The surface that the binder covers on its target, the Holliday junction resolvase from Hyphomicrobiales (possibly one domain of it), combines the greasy N-terminal tail and first helix with a more polar region of strands and loops rich in charged side chains. Such resolvases cut four-way DNA junctions. The structures and the effects on binding described here are all computed by a model, not measured, and are best read as reasonable guesses.

Target sequence: MFQLPAALKAKGEEAEASFRAWLNQSGVAFLYVEQSPLNVPDRLRGKIKRPDYLVGIPHAGMVAFDVKAKSAYDDHLLFEVGEVDKLACFAAFFHLSVNFACLDLEHPDHFYWVPLHALVGRTPERRGKARVVTFPVADALAVELSETFLEAYGRFSHRSLGI

Starting binder, a minibinder of 84 residues: SELEELRERYVAEGNDEAAEDVRTAIEIVDGFEQGDDEEFDELQLLRDYVQAGIGGEPFELDYDNIDEIRRLLAEALEKLIEAQ

Here is the predicted structure of the unmutated complex.
């Protein structure tokens, strides 16, 4: 018989496994970023969040991804301001583009690619006591798991930062 | 709350695993009500997990109506647990 905490953890692990499988199928180099809080300097603890993966762009550097098991709500993806701010700290310290890969496990043939920088400029909203930023699903890059990372990156690169 | 009533019912029935699952949902909703960090994402994940398990039309949460959230989750969790 399952326990609810284990079941919820399993959904996050399933999303990460799907994304990792996609990277492997794409044939790109990537690094998993170790997540232990013991490996964060005291002055940064609680202020920085590490993304899950660093993905190599051949001969051009890398981009970072944080993988989320996340469904759309009213055709929007919702992100907690605290998480956005902590990932923005990482992006600034390491000079890397950080992105969310949002997998809706009820629709496992694709994920939504949302660049962190598009969230930083959005006005926070309240959901009860939570502070969130919303992002329309229609503005996210929908990536089919049948396409490769480099194909998706090419489509992503055509988007304007000012859209 | 209707979640506490559900938990107490499973305790009385000797179903400690179901009671523990309901207690986890209570902790998530209470944390969201208090504005604790990360409990919004946990609440969304809980809602999505339960919705996937019972199927049907998506149910919506009114984040400004905590009693309604508890009522809807109690109903949905009972269905999910009893389907096991």

In the starting model, helix 2 of the binder runs along the target's N-terminal tail, where D21 and T24 meet L4. Helix 3 crosses the middle: binder Y49, L45 and L46 lie against the target's first helix, while binder F40 sits among target L78, E80, R127, A130 and V132. Binder Y63, in a loop, touches target Y73 and R127, and binder L80 and Q84, near the C-terminus, touch target F2. This design is the first template.

The first round makes the swaps L80→Y/Q84→M. The binder bearing them is predicted to underperform the template. L80 is in helix 4 and Q84 in the loop after it, and in the template both rest against target F2. Neither new side chain is placed with confidence. The bulkier tyrosine may fit poorly beside F2, but the pair is tested together, so the loss cannot be assigned to either swap. The template is unchanged.

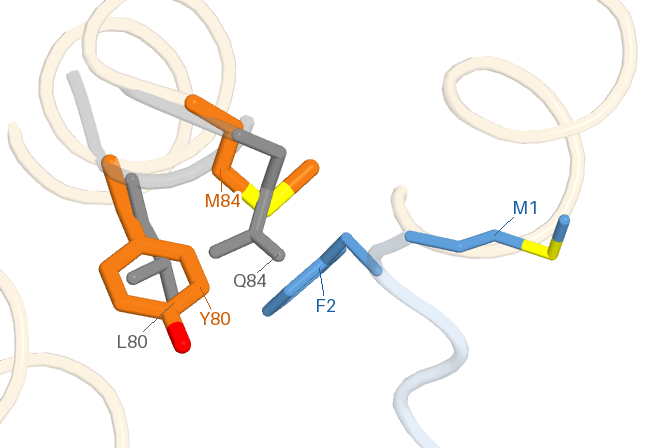
Close-up of L80→Y/Q84→M near target M1 and F2, with the old side chains gray, the new ones orange and the target's residues blue. Each close-up shows one of several predicted models, with close polar atoms joined by dashes; the text follows the consensus of the predictions, so the two can differ.

The next round makes the swap E33→D, near the end of helix 2. E33→D in the binder is expected to leave affinity for the target intact. E33 only grazes target K129; in the variant, the backbone of D33 hydrogen-bonds to K129. Elsewhere, binder E17 loses its contact with target M1 and F40 its backbone hydrogen bond to E80. Aspartate keeps the negative charge on a shorter side chain, which may be why little changes. The template stays.

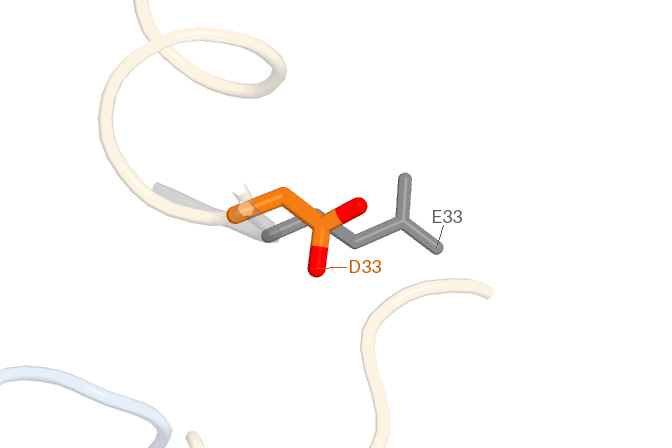
Close-up of E33→D, with no target residue close enough to be drawn.

Q44→V follows, in helix 3. If the binder undergoes Q44→V, its complex with the target is predicted to form less readily. Q44 lies at the edge of target K70, Y73 and L78, making only light contact, and the position of V44 is uncertain. Valine is smaller and cannot hydrogen-bond through its side chain, which plausibly suits this partly polar spot less well than glutamine. The template is kept.

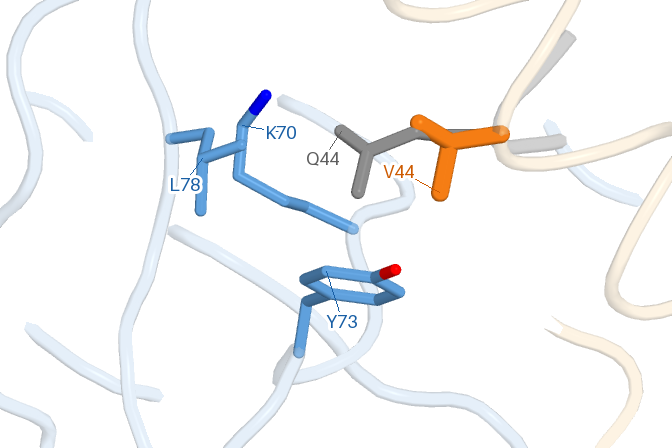
Close-up of Q44→V beside target K70, Y73 and L78.

The following round joins D21→I/F40→D, one swap in helix 2 and one in helix 3. The pair was evaluated for its effect on binding to the target, and the computed call is unfavorable. The D21 side chain hydrogen-bonds to the backbone of target L4 and also touches Q3, whereas F40 fills the space between L78, E80, R127, A130 and V132. Neither replacement has a trustworthy position. Isoleucine cannot make the hydrogen bond, and aspartate gives up the aromatic bulk while adding a negative charge near E80. Either change could hurt, and this round does not separate them. The template remains as it was.

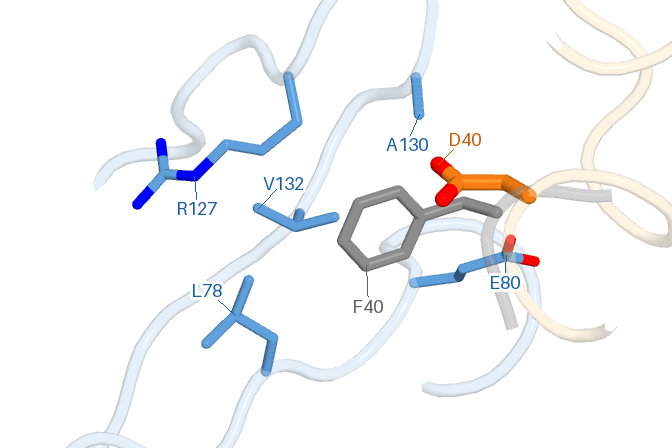
Close-up of F40→D among target L78, E80, R127, A130 and V132, with the variant laid onto the earlier design's pose.

Next come Q51→Y/Q84→S, at the end of helix 3 and in the C-terminal loop. Together they leave the predicted hold of the binder on the target, versus the template, as it was. Q51 has only a marginal contact with target E106, and Y51 settles on nothing in particular. S84 gives up the contact that Q84 makes with F2, as expected of so short a side chain. Elsewhere, binder E60 gains a salt bridge with target R127, while E17 loses M1 and D41 loses its packing against E80. The F2 contact at position 84 therefore looks dispensable, unless Q51→Y offsets its loss. The template does not change.

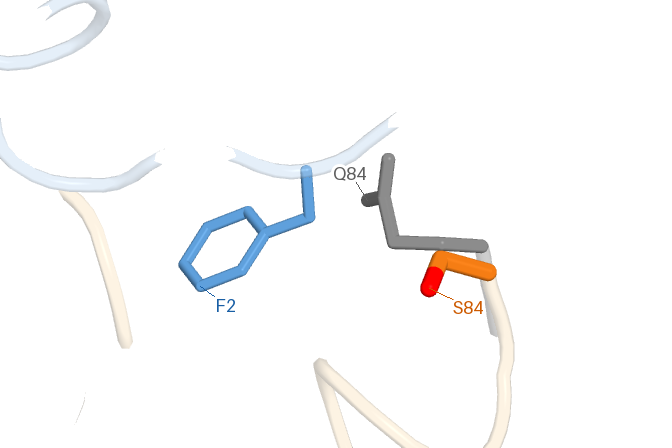
Close-up of Q84→S near target F2.

E38→D comes next, in the loop before helix 3. The binder bearing E38→D is predicted to perform like the template. The backbone of residue 38 hydrogen-bonds to target E80 before and after. D38 also brings its negative charge close to target E80 and E83, and binder L45 shifts its contact from L8 to A69. Since the backbone makes the main contact, a similar acidic side chain plausibly matters little. The template is retained.

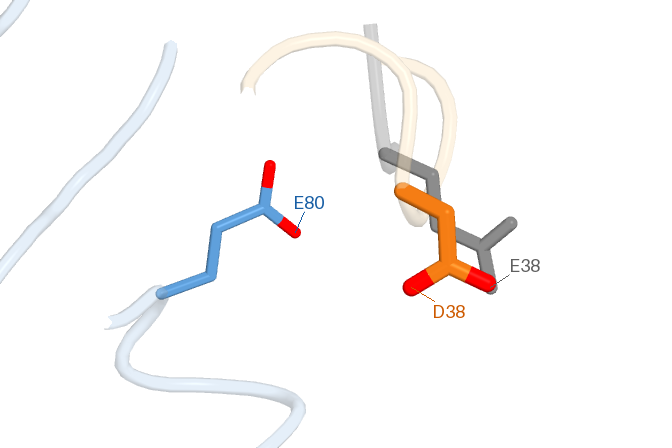
Close-up of E38→D beside target E80.

The round after that makes the swap D21→N alone, in helix 2. D21→N in the binder is expected to raise affinity for the target, and by a large margin. The D21 side chain bonds to the backbone of L4 and rests on Q3 and L4; that of N21 bonds to the backbone of both F2 and L4 and rests on those same two residues. Binder Q44 and D48 also gain contacts with target Y73, and L77 gains one with F2, although F40 loses its backbone hydrogen bond to E80. Asparagine is nearly the same size as aspartate but uncharged, which likely suits the exposed backbone of the tail better. The design with N21 becomes the template.

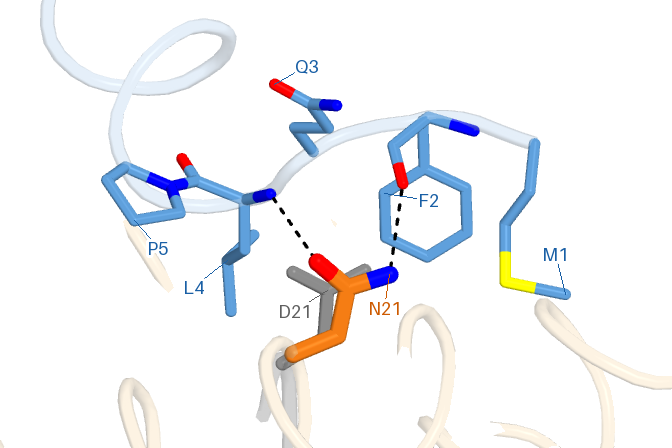
Close-up of D21→N along the target's tail, M1 to P5.

On this new template, the next swap is L46→V, in helix 3. If the binder undergoes L46→V, its complex with the target is predicted to form far less readily. L46 lies on target L4; V46 still reaches L4 and touches L8 as well. Meanwhile, binder D48 loses its hydrogen bond to Y73, and Y49 its contact with L8. Valine is a shorter, smaller side chain and probably fills this greasy spot less completely, even though it touches more residues. The template with N21 stays.

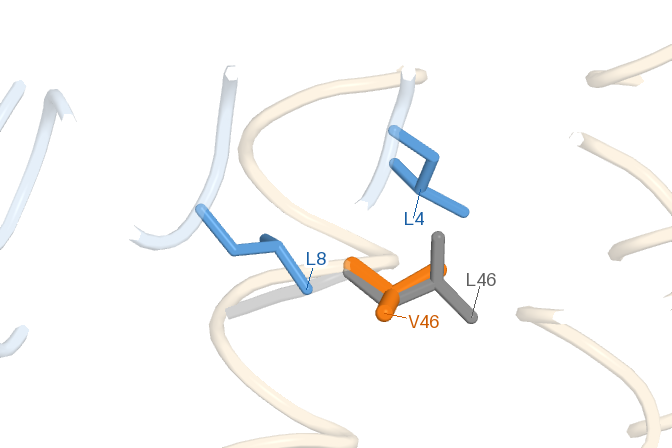
Close-up of L46→V against target L4 and L8.

Y63→L is next, in the loop before helix 4. It was evaluated for its effect on binding to the target, and the predicted call is unfavorable. Y63 now rests on target R127 alone, while L63 touches both Y73 and R127. Around it, binder F40 loses R127 and A130, E38 loses its backbone bond to E80, and Q44 gains a hydrogen bond to K70. Leucine has no aromatic ring to lay against arginine or tyrosine, a likely drawback here. The template is unchanged.

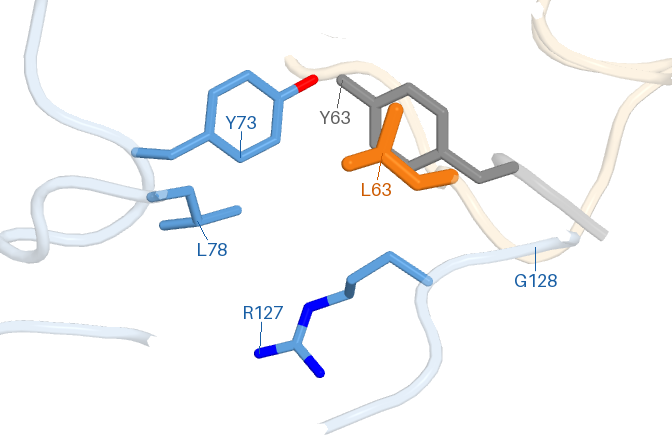
Close-up of Y63→L near target Y73, L78, R127 and G128.

The next round pairs D36→T/Y63→F, both in loops. The two swaps leave the predicted hold of the binder on the target, versus the template, tighter. Residue 36 has no lasting contact with the target before or after. F63 touches Y73 as well as R127, and its backbone hydrogen-bonds to the backbone of G128. Binder R47 and D48 lose their contacts with Y73, and E60 no longer sits near D74. Phenylalanine keeps the ring and drops the hydroxyl, which may suit this spot, but a contribution from T36 cannot be excluded. The new template carries N21, T36 and F63.

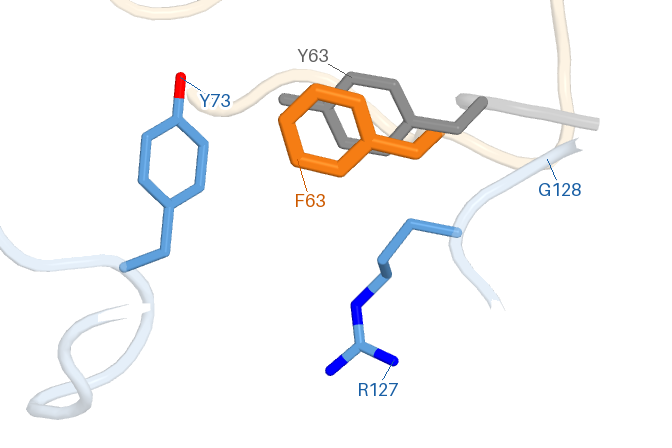
Close-up of Y63→F beside target Y73, R127 and G128.

E39→V/F63→L follow, at the start of helix 3 and in the loop. The binder bearing both is predicted to underperform the template. Residue 39 merely grazes target E80, whether glutamate or valine. L63 keeps R127 and the backbone bond to G128 but loses Y73, and binder F40 loses R127. The missing ring is again a plausible cause, in line with Y63→L, though E39→V may contribute. The template stays.

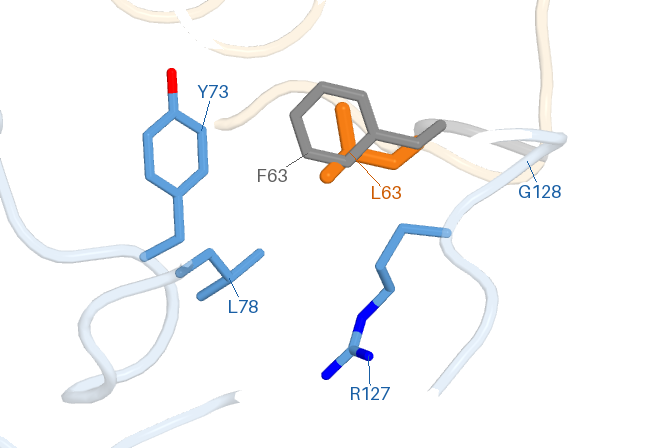
Close-up of F63→L near target Y73, L78, R127 and G128.

The next pair is E27→Q/L80→F, in helices 2 and 4. In the binder it is expected to lower affinity for the target, and strongly. Residue 27 has no steady contact with the target in either form, and residue 80 stays against F2. Binder D37 loses its salt bridge with target K86. A ring at position 80 may be too bulky, but this pair does not show which swap matters more. The template is kept.

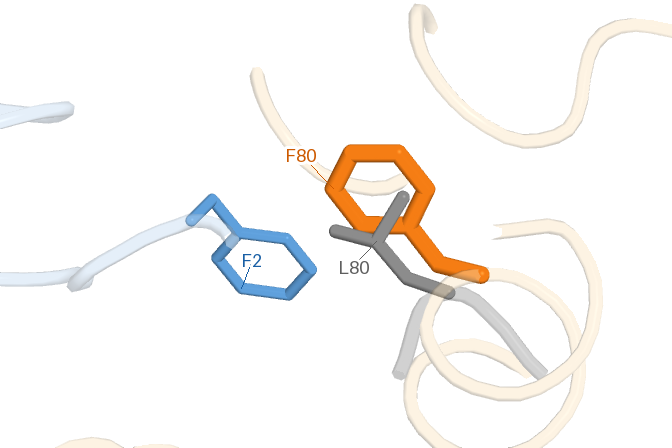
Close-up of L80→F against target F2.

L80→F is then tried alone. If the binder undergoes L80→F, its complex with the target is predicted to form less readily. Both side chains rest on F2, and no other contact changes, so the contacts do not explain the loss; extra bulk remains a guess. With E27→Q the drop is larger, so that swap at least shows no sign of helping. The template does not change.

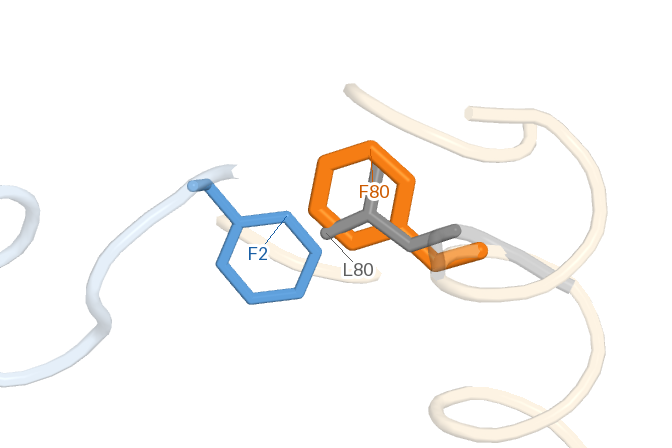
Close-up of L80→F, as a single swap, against target F2.

E60→N/L80→F come next, the first in the loop before helix 4. The pair was evaluated for its effect on binding to the target, and the computed call is unfavorable. E60 only skims target Y73, while N60 rests on it, and binder R47 gains Y73 too. F80 keeps F2, but A18 loses M1 and D37 loses K86. The added contacts at Y73 do not visibly make up for L80→F, which is unfavorable by itself. The template remains.

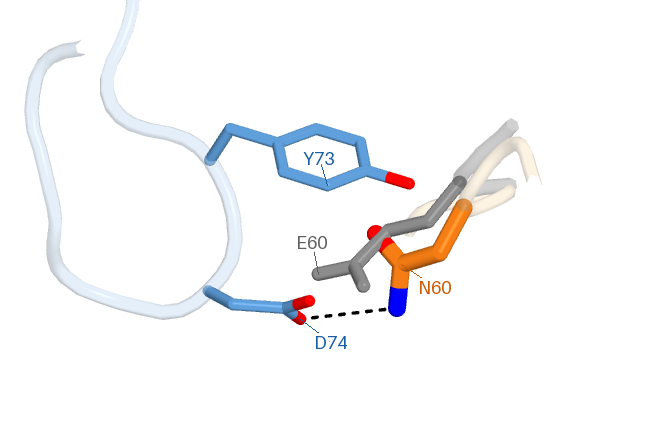
Close-up of E60→N near target Y73 and D74.

The next swap is N21→E, in helix 2. N21→E leaves the predicted hold of the binder on the target, versus the template, much looser. The N21 side chain bonds to the backbone of F2 and L4; E21 has no dependable position. Glutamate is both longer and negatively charged, and either property could spoil the fit against the tail. The template stays.

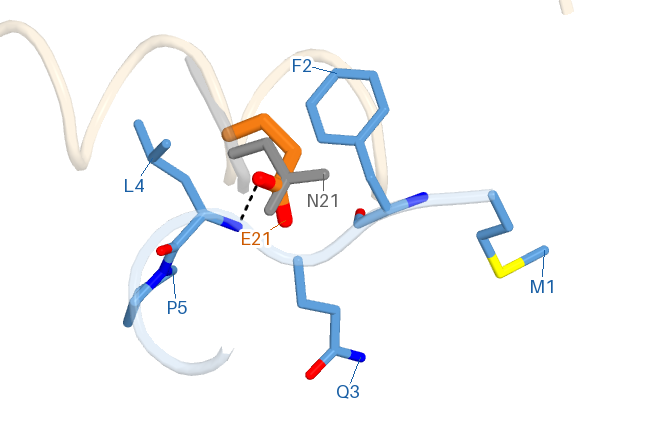
Close-up of N21→E along the target's tail, M1 to P5.

Q34→W follows, at the end of helix 2. The binder bearing Q34→W is predicted to underperform the template by a wide margin. Q34 only brushes target K129, and W34 finds no lasting contact. Elsewhere, binder A18 loses M1, F32 loses R127, and D37 loses its salt bridge with K86. A large, greasy ring without a partner on the target may disturb its surroundings. The template is unchanged.

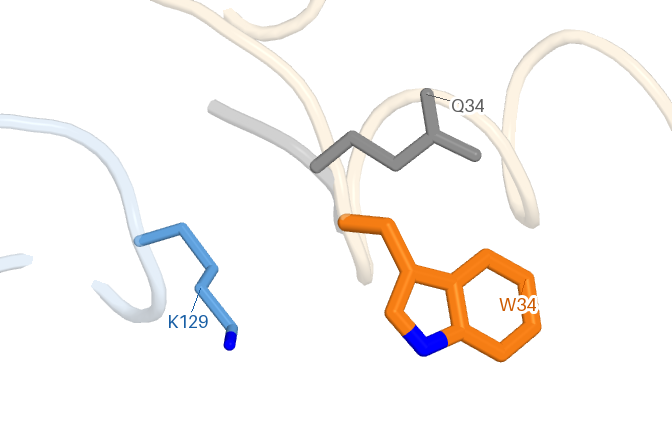
Close-up of Q34→W near target K129.

E38→K is next, in the loop before helix 3. In the binder it is expected to lower affinity for the target. The backbone bond from residue 38 to E80 persists, and no other contact changes. Lysine reverses the charge, yet with target E80 close by that might have been thought helpful, so the contacts leave the result unexplained. The template is retained.

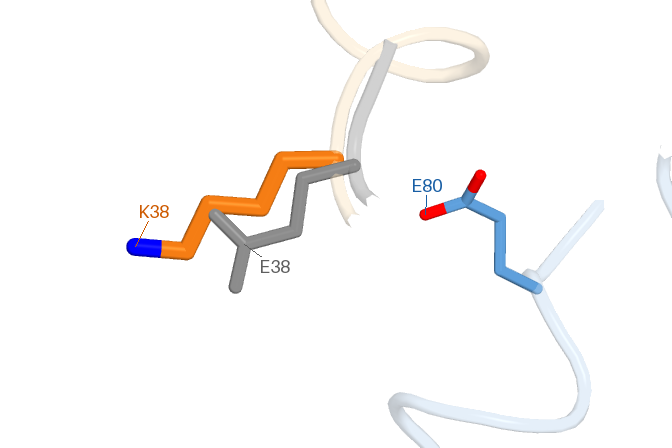
Close-up of E38→K beside target E80.

The round that follows joins N21→D/F63→L. If the binder undergoes both, its complex with the target is predicted to form far less readily. N21 bonds to the backbone of F2 and L4, and F63 rests on Y73 and R127; neither replacement is placed reliably. Aspartate restores the charge beside the tail and leucine removes the ring, each a plausible cost, but their shares cannot be separated. The template stands.

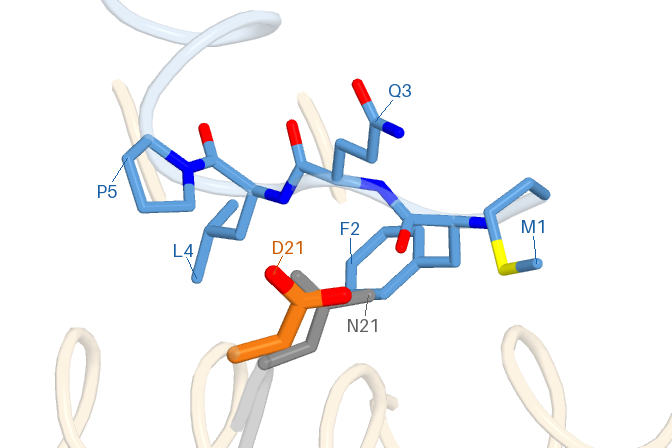
Close-up of N21→D along the target's tail, M1 to P5.

The best design overall is thus the one from the D36→T/Y63→F round, which differs from the start by D21→N, D36→T and Y63→F and is predicted to bind far better.

Final binder: SELEELRERYVAEGNDEAAENVRTAIEIVDGFEQGTDEEFDELQLLRDYVQAGIGGEPFELDFDNIDEIRRLLAEALEKLIEAQ

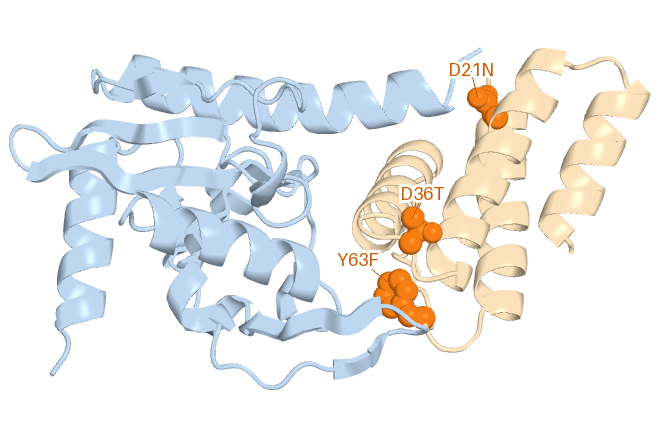
The whole final complex, with the target pale blue, the binder pale orange and the side chains that differ from the start shown as orange spheres.

What the predictions favor for this target starts at its N-terminal tail. Position 21 wants a small, neutral, polar side chain that can bond to the backbone of F2 and L4. Asparagine is clearly preferred to aspartate and glutamate there, and isoleucine appears only in an unfavorable pair. Position 46 wants leucine rather than the smaller valine against L4. Position 80 wants leucine against F2: phenylalanine is unfavorable even alone, and tyrosine fares poorly in a pair. Position 84 seems more tolerant, since serine there, alongside Q51→Y, costs nothing visible.

Around R127 and Y73, position 63 favors an aromatic side chain over leucine; the preference for phenylalanine over tyrosine is less certain because it arrives with D36→T. Phenylalanine at position 40 fills the neighboring space between L78 and V132, and aspartate there is suspect, though tested only alongside D21→I. Glutamine suits position 44 better than valine. Position 38 accepts either acid but not lysine, and position 33 accepts either acid. Binder L45 and Y49, on the target's first helix, and D41, near K68 and K70, also carry contacts in the final model, but no swap tests them. The predictions advise against charge at position 21, extra bulk at position 80, and a large greasy side chain at the rim, as at position 34.